# An antibody Fv against a TonB-dependent receptor plug domain

The starting design is an antibody Fv that sits with loops from both its heavy chain (HC) and light chain (LC) against its target, a TonB-dependent receptor plug domain-containing protein from a Gemmatimonadales bacterium. All structures and outcomes here are computed, and none has been confirmed by experiment.

Target sequence: MRVRAQLAMLAGLLVLSACAASSQAGGPARDRNRITAAEMEAVNARTAMDAVRRLRSSWLRGVGGARPVVYVDNIRMGGLEVLERMAVEDISELRFMSGPDATTRYGTGHMGGAILVSTKR

Starting design: VH: QVQLVESGPEMRKPGESLKISCKTSGYNFRYYWIAWVRQLPGKGLQWMGIINPAEGETRYHPSVQGHVTMSTDSSLTTAYLQWSSLKASDTGIYYCARIEFFPSKKQESFSWGQGTLVTVSS VL: DIQLTQSPDSLAVSLGERATINCKSSQSLLNEHNQKNYLAWYQHKSGQPPKLLFFWASIRASGVSDRFSGSGSGTDFTLTIDNLQAEDVALYYCQHYYNQKFNFGQGTKLEIK

Predicted starting complex, target first:
């Protein structure tokens, strides 16, 4: 029973991955507000903007004409152009923060949210 | 391959206008801020201001605020520094530079133009 | 704003000897989140644009001789030139780039004794 249940779960996960792979990560393991270094490598992204475009393009839409503010290691760096020049080999992760959450954390001027870049040590 | 080529030397009298240029190539002009840095006689390097070509945002050093205007033309990939009325104290060398505020071995901090000598004398 | 103070203002060093230039920052340039110091060193020779020597305080730029070294953290930084050669005669500047701002130290003139 234990071995068959484990095999069925693995087989079920593989069979369901074609349609439900992204929805099976309904917990922290598939965080839509995070891009890991492994995810960026898997799509062969060169820049942070490449990574966001390929993996999380919805982060770039903005809200009411306002676009995300970019932070690198907790330093406000500017608009989305910052992501065009950040090389992925220097980045450990990217995170998105919604407008309301970014406003709570950083104050006004964050209606389009924030993109948080963490660099490798 | 990144190049910033500044306009040639200028000689002017006090009160005259002047616009100098910084033609860029070898990179995406909209992705990087452009700095203007000057060296006045007997002085060190002094930043004058920075401009973001993507949005037109400018920041001026207080010592030149209201005295100079920075601008860009994205179609010509060119930055400009302009005086409406020069002073003799503006005599010096003016550099443009492409700024990267988060440098790496592949993307160095500043890429510099060759400098423009501006001479303002009666 | 962050001020950078270099010492000495000028120095004369014999060929083959060591030159040492110090830079003090009015505020820490260390970002605790990434452990990087937002400091660069430049060499500036008359008639040429400034040349980058180091960024992040100690990371050597392309084409910079291994006779040069950068060190320090927080508010205190050092540029060292070993085995001084005639081509090293120049002005030397520290420069910060913290918080999308930058400023230069007042410069240090290096001469052959």
């Amino acid at each position: 029973m234990r071995v068959r249940a484990q095999l069925a779960m693995l087989a079920g996960l593989l069979v369901l991955s074609a349609c439900a792979a992204s929805s099976q990560a309904g917990g922290p393991a598939r965080d839509r507000n995070r891009i890991t270094a492994a995810e960026m490598e898997a799509v062969n992204a060169r820049t942070a903007m490449d990574a966001v475009r390929r993996l999380r393009s919805s982060w770039l839409r903005g809200v009411g004409g306002a676009r995300p503010v970019v932070y690198v290691d907790n330093i406000r760096m500017g608009g989305l152009e910052v992501l065009e020049r950040m090389a992925v080999e220097d980045i450990s992760e990217l995170r998105f923060m919604s407008g309301p959450d970014a406003t709570t954390r950083y104050g006004t001027g964050h209606m389009g949210g924030a993109i948080l870049v963490s660099t490798k040590r | 391959q990144v190049q910033l080529v500044e306009s040639g030397p200028e000689m002017r009298k006090p009160g005259e206008s002047l616009k100098i240029s910084c033609k860029t190539s070898g990179y995406n002009f909209r992705y990087y801020w452009i700095a203007w840095v000057r060296q006045l006689p007997g002085k060190g390097l002094q930043w004058m201001g920075i401009i973001n070509p993507a949005e037109g945002e400018t920041r001026y050093h207080p010592s030149v605020q209201g005295h100079v205007t920075m601008s860009t033309d994205s179609s010509l990939t060119t930055a400009y520094l302009q005086w409406s009325s020069l002073k003799a104290s503006d005599t010096g060398i003016y550099y443009c530079a492409r700024i990267e505020f988060f440098p790496s071995k592949k993307q160095e901090s500043f890429s510099w133009g060759q400098g423009t000598l501006v001479t303002v004398s009666s | 704003d962050i001020q950078l103070t270099q010492s000495p203002d000028s120095l004369a060093v014999s060929l083959g000897e060591r030159a040492t230039i110090n830079c003090k920052s009015s505020q820490s340039l260390l970002n605790e989140h990434n452990q990087k110091n937002y400091l660069a060193w430049y060499q500036h020779k008359s008639g040429q644009p400034p040349k980058l020597l180091f960024f992040w305080a100690s990371i050597r730029a392309s084409g910079v001789s291994d006779r040069f070294s950068g060190s320090g953290s927080g508010t205190d930084f050092t540029l060292t030139i070993d085995n001084l050669q005639a081509e090293d005669v120049a002005l030397y500047y520290c420069q910060h780039y913290y918080n999308q701002k930058f400023n230069f130290g007042q410069g240090t003139k290096l001469e052959i004794k």

Numbering runs sequentially along each chain, and residues without an HC or LC label belong to the target.

The light chain lies along the stretch from Asp73 to Met77. CDR-H1 and CDR-H2 face the charged helical residues Glu81, Glu84 and Arg85. CDR-H3 pairs HC Glu100 with Arg85 and sets HC Phe102 against a largely hydrophobic patch. Each mutant is made from the best design so far, called the parent.

## Hydrogen bonds from CDR-L3 and CDR-H2

Carrying LC Q100E, the Fv is predicted to attach far less firmly. LC Gln100 rests against Met77 and hydrogen-bonds to its backbone, whereas the mutant cannot be placed reliably on the target. Glutamate lacks the amide's hydrogen-bond donor and adds a charge, either of which could be responsible.

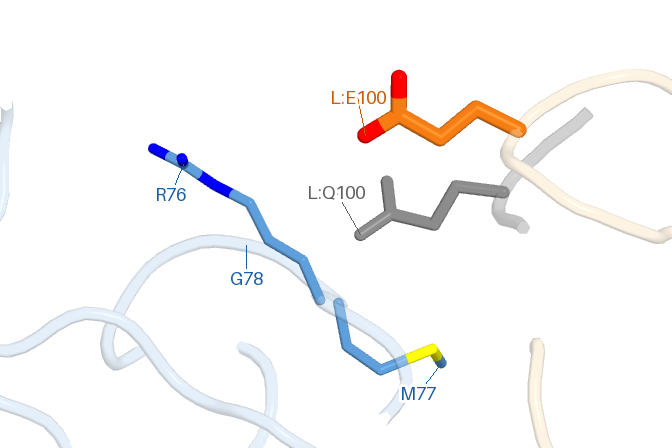
LC Q100E laid onto the parent's pose near Arg76, Met77 and Gly78, with the old side chain gray, the new one orange and target residues blue. In every panel, a dashed line is a polar contact in that particular model; a bond that most other predictions lack is treated as absent in the text.

Relative to the parent, HC N52D makes the modelled interaction much weaker. HC Asn52 hydrogen-bonds to Glu81, and with aspartate no dependable complex emerges. The likely cause is that a hydrogen bond gives way to repulsion between carboxylates.

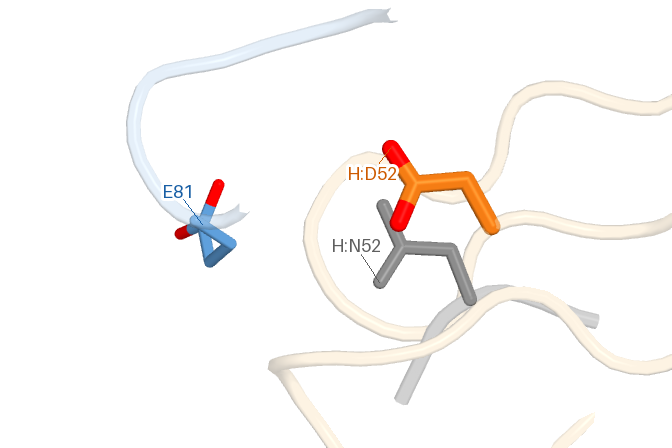
HC N52D beside Glu81.

## The patch around Val72

For predicted binding, HC F102L is beneficial, and this mutant becomes the parent. The phenylalanine touches Val72, Met86 and Thr119; leucine keeps Val72 and Met86 but exchanges Thr119 for Met77. A smaller aliphatic side chain may settle between the methionines more easily than a rigid ring.

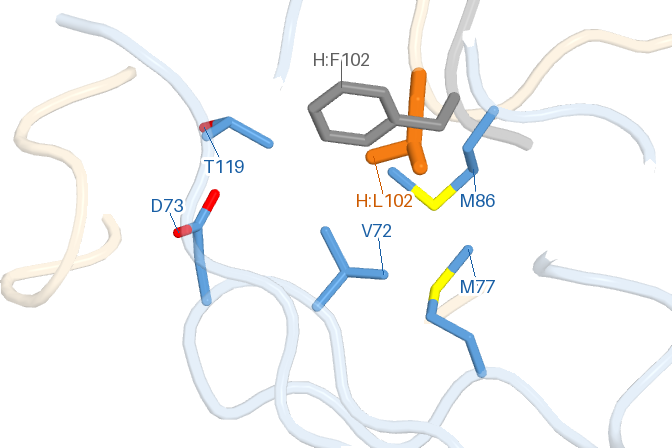
HC F102L among Val72, Met77, Met86 and Thr119.

## CDR-L1, CDR-H1 and their neighbours

Judged against the parent, LC N34W confers greatly diminished binding in the prediction. LC Asn34 lies against Asp73 and hydrogen-bonds to it, while tryptophan meets Ser118 instead and the Fv shifts. New contacts form, including a salt bridge from HC Glu57 to Arg76, but LC Asn31 loses the Asp73 backbone and HC Leu102 leaves Met77. The indole seems too bulky for the original arrangement.

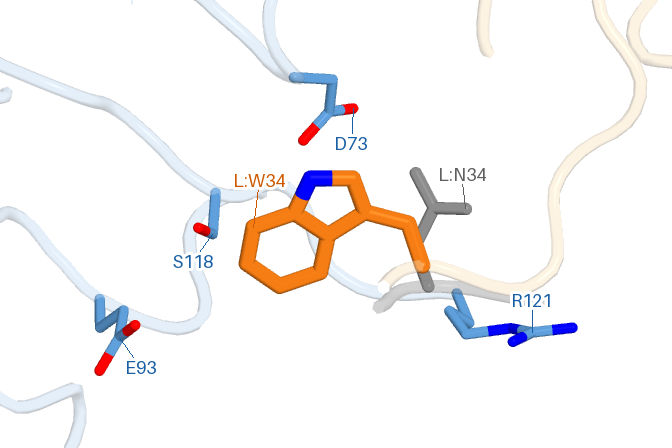
LC N34W with Asp73, Glu93, Ser118 and Arg121, the parent laid onto the new pose.

The mutant combining HC Y31L and HC S104F is computed to be a weaker binder than the parent. HC Leu31 keeps the tyrosine's Glu84 contact and backbone hydrogen bond to Arg85, and also packs against Glu81 and Arg85. HC Phe104 reaches Asp90 and Thr119, where serine had no lasting partner. Although LC Tyr98 leaves Ile75, contacts are mostly gained, so they do not explain the loss.

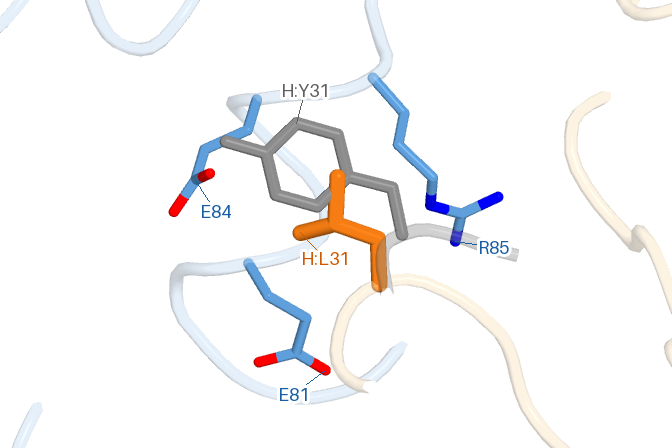
HC Y31L beside Glu81, Glu84 and Arg85.

With LC H33L and LC N34K, the Fv is expected to hold the target far less firmly. In the parent, LC His33 leans on Asp73 and Asn74, and LC Asn34 hydrogen-bonds to Asp73. Lysine might seem a natural partner for aspartate, yet the mutant finds no convincing placement. Polar geometry may matter more than charge here, though the two mutations cannot be separated.

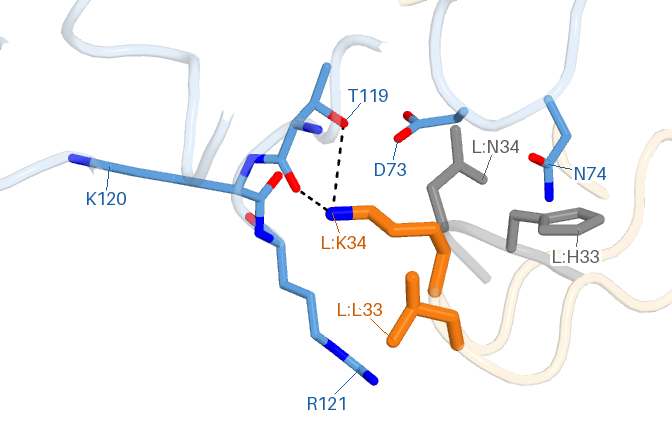
LC H33L and LC N34K near Asp73, Asn74 and Arg121.

Together, HC Y32M, HC E55D, HC L102I and LC Y38L make the predicted interaction much weaker. The original residues respectively touch Arg85, sit near the like-charged Glu81, occupy the Val72 patch and contact Ile75. With no trustworthy structure for the mutant, the damage cannot be traced to any one of them.

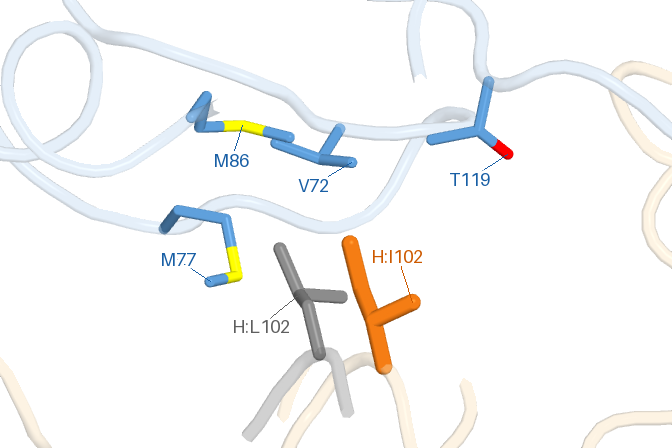
HC L102I among Val72, Met77, Met86 and Thr119.

As far as modelled binding goes, pairing LC Q35G with LC Y38L is beneficial, and both are carried forward. Glycine gives up a glancing contact with Arg121, while leucine takes over the tyrosine's packing against Ile75. HC Tyr31, HC Trp33 and HC Asn52 gain hydrogen bonds to Glu84, the Met77 backbone and Glu81, respectively, as LC Gln100 releases Met77 and LC Tyr98 leaves Ile75. Smaller light-chain residues may let the heavy chain seat better. LC Y38L is therefore unlikely to explain the previous mutant's loss by itself.

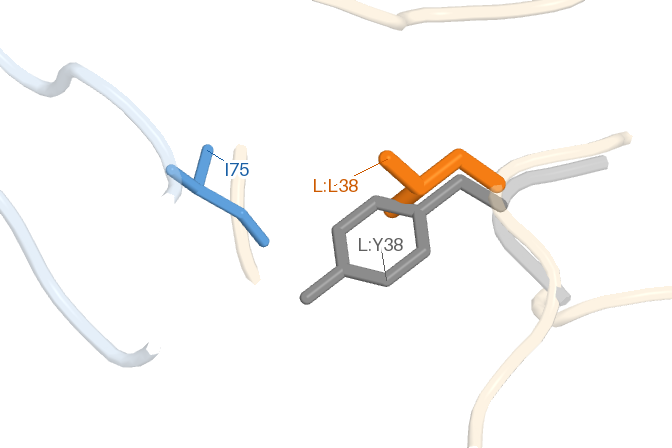
LC Y38L against Ile75, the parent laid onto the new pose.

## Around Arg76 and Met77

Against this new parent, HC R30P, HC R59L, HC F101P and LC L38V confer sharply diminished predicted binding. HC Pro30 grazes Glu81 as the arginine did, and HC Pro101 retains contact with Met77. Removing HC Arg59 takes a like charge away from Arg76, but LC Val38 no longer holds Ile75. That lost packing, or backbone strain from the prolines, may outweigh any electrostatic relief.

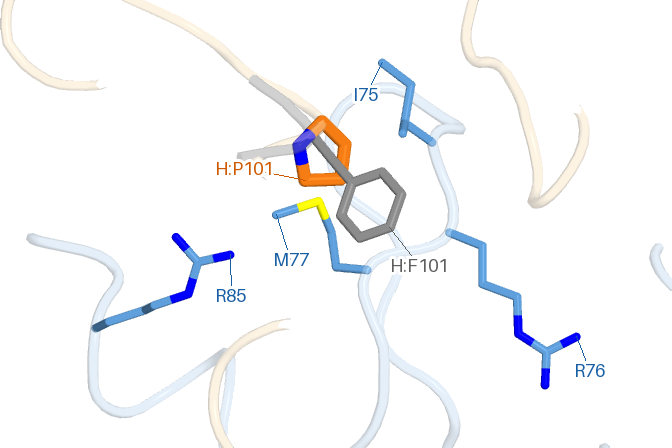
HC F101P near Ile75, Arg76, Met77 and Arg85.

The mutant with HC Y31H, HC W33Y, HC A54N and LC Q100W is modelled as a far weaker binder than the parent. It replaces side chains that hydrogen-bond to Glu84 and the Met77 backbone and others that rest on Glu81 and Arg76. Its position on the target is unresolved, perhaps because so many neighbouring contacts are disturbed at once.

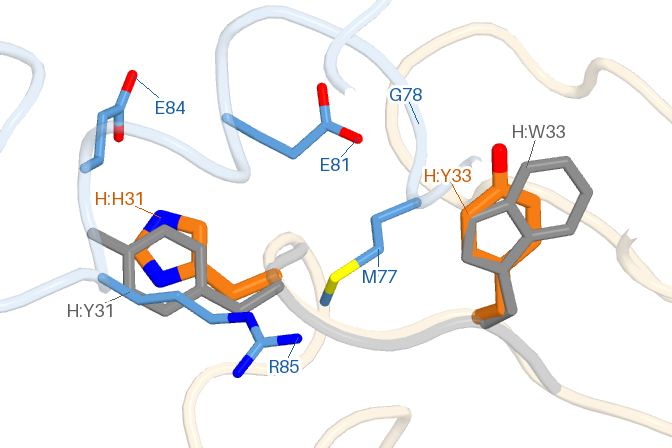
HC Y31H and HC W33Y laid onto the parent's pose near Met77, Glu81, Glu84 and Arg85.

Carrying HC F101I alone, the Fv is predicted to attach much less firmly. Both phenylalanine and isoleucine touch Met77, so the contacts offer no explanation. Branching close to the backbone may suit this loop poorly.

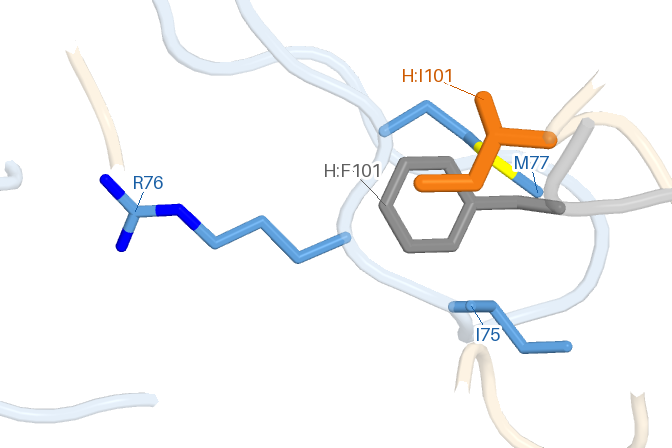
HC F101I beside Ile75, Arg76 and Met77.

Relative to the parent, HC I99V, HC F101M, HC S104T and LC A57G make the computed interaction stronger, and all four are kept. HC Met101 preserves the Met77 contact, and HC Thr104 reaches Asp90 and Thr119, which serine did not. HC 99 and LC 57 have no persistent target contact before or after. Nearby, HC Tyr32 gains a hydrogen bond to Arg85, and HC Leu102 gains packing against Arg85 and Met86. CDR-H3 appears to fit more closely, though no single mutation can take the credit.

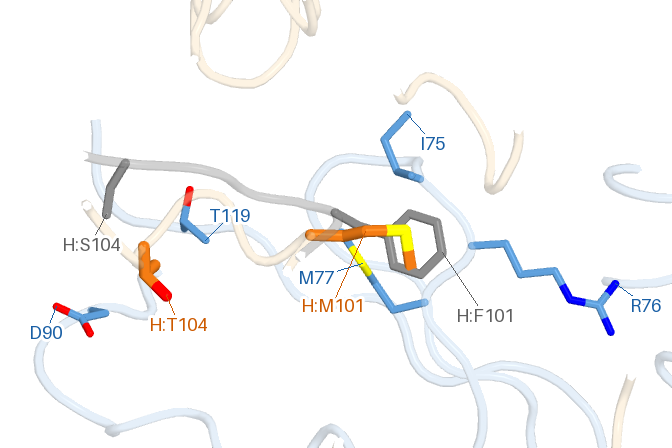
HC F101M and HC S104T with Ile75, Met77, Asp90 and Thr119.

## The Asp73 loop and the Arg85 helix

For predicted binding, LC H33N is essentially neutral, and the parent stays. Histidine touches Asp73 and Asn74, asparagine only Asp73, which suggests that the Asn74 contact contributes little.

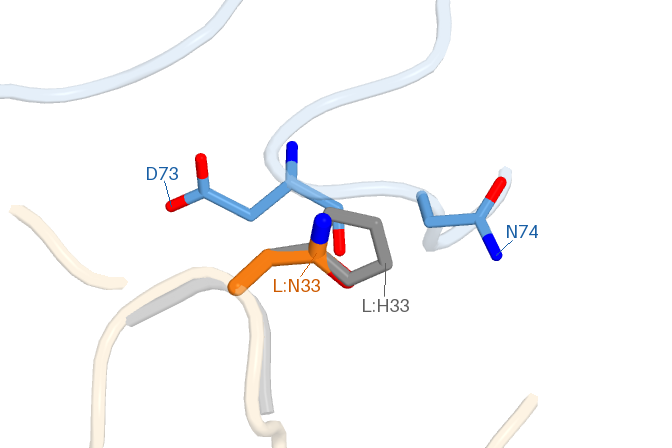
LC H33N beside Asp73 and Asn74.

Judged against the parent, HC R30Y with HC Y32R confers much poorer modelled binding. In the parent, HC Arg30 forms a salt bridge with Glu84 and HC Tyr32 hydrogen-bonds to Arg85. The mutant docks differently, with HC Tyr30 on Arg85 and HC Arg32 at Asp73 and Ile75. Moving a positive charge from beside Glu84 to beside Arg85 plausibly disfavors the original orientation.

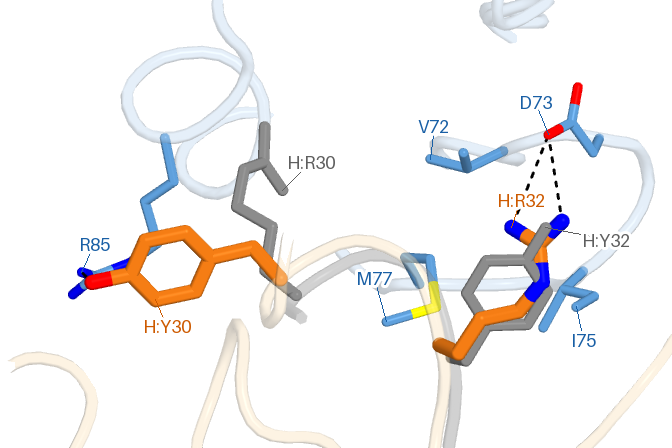
HC R30Y and HC Y32R with Asp73, Ile75 and Arg85, the parent laid onto the new pose.

The mutant bearing HC Y31L and HC L102F is predicted to be a far weaker binder than the parent. HC Leu31 keeps the backbone bond to Arg85 but loses the tyrosine's hydrogen bond to Glu84 and its packing against Glu81 and Arg85. HC Phe102 stays on Met77 but trades Arg85 and Met86 for Val72, Ile75 and Thr119, while HC Tyr32 loses its bond to Arg85. A loosened grip on the helix is a reasonable reading.

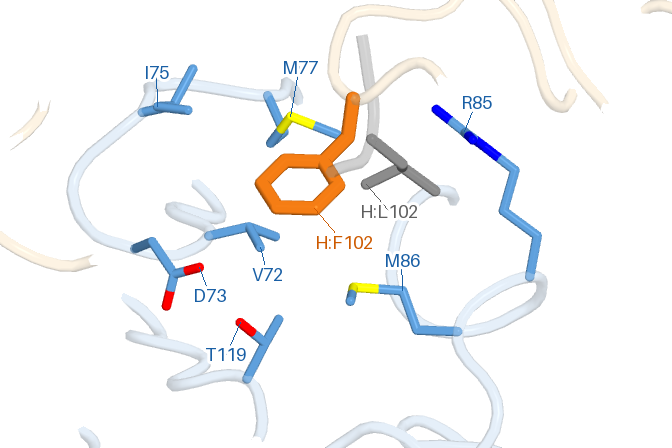
HC L102F among Val72, Ile75, Met77, Arg85, Met86 and Thr119.

## The interface as a whole

The best design carries HC I99V, HC F101M, HC F102L, HC S104T, LC Q35G, LC Y38L and LC A57G, and its predicted binding is far better than at the start, with a confidently modelled interface.

Final design: VH: QVQLVESGPEMRKPGESLKISCKTSGYNFRYYWIAWVRQLPGKGLQWMGIINPAEGETRYHPSVQGHVTMSTDSSLTTAYLQWSSLKASDTGIYYCARVEMLPTKKQESFSWGQGTLVTVSS VL: DIQLTQSPDSLAVSLGERATINCKSSQSLLNEHNGKNLLAWYQHKSGQPPKLLFFWGSIRASGVSDRFSGSGSGTDFTLTIDNLQAEDVALYYCQHYYNQKFNFGQGTKLEIK

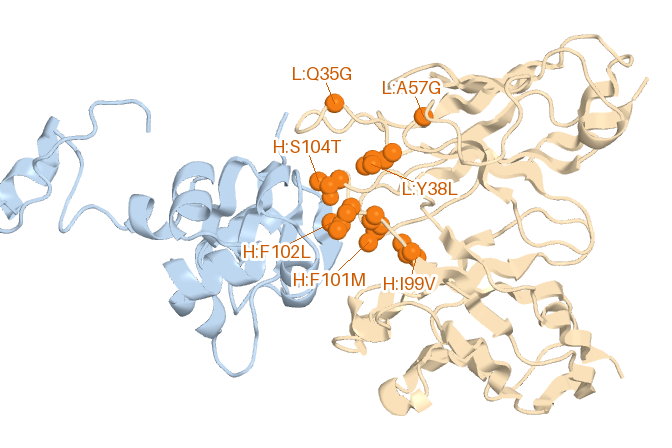
The final complex, with the target pale blue, the Fv pale orange and side chains that differ from the start as orange spheres.

The predictions favor a hydrophobic centre of moderately sized side chains: leucine at HC 102 against Met77 and Met86 and, as parts of combined changes, methionine at HC 101 on Met77, leucine at LC 38 on Ile75 and threonine at HC 104 by Thr119. Around it they favor neutral hydrogen-bonding partners for the target's acids, namely HC Tyr31 for Glu84, HC Asn52 for Glu81 and LC Asn34 for Asp73. HC Arg30 also pairs with Glu84, while HC Tyr32 and HC Glu100 hold Arg85. LC 33 accepts histidine or asparagine.

They disfavor new acids at HC 52 or LC 100, tryptophan at LC 34, isoleucine at HC 101 and phenylalanine at HC 102. Leucine at HC 31, arginine at HC 32 and prolines at HC 30 and HC 101 also look unfavorable, though that evidence comes only from combined mutations.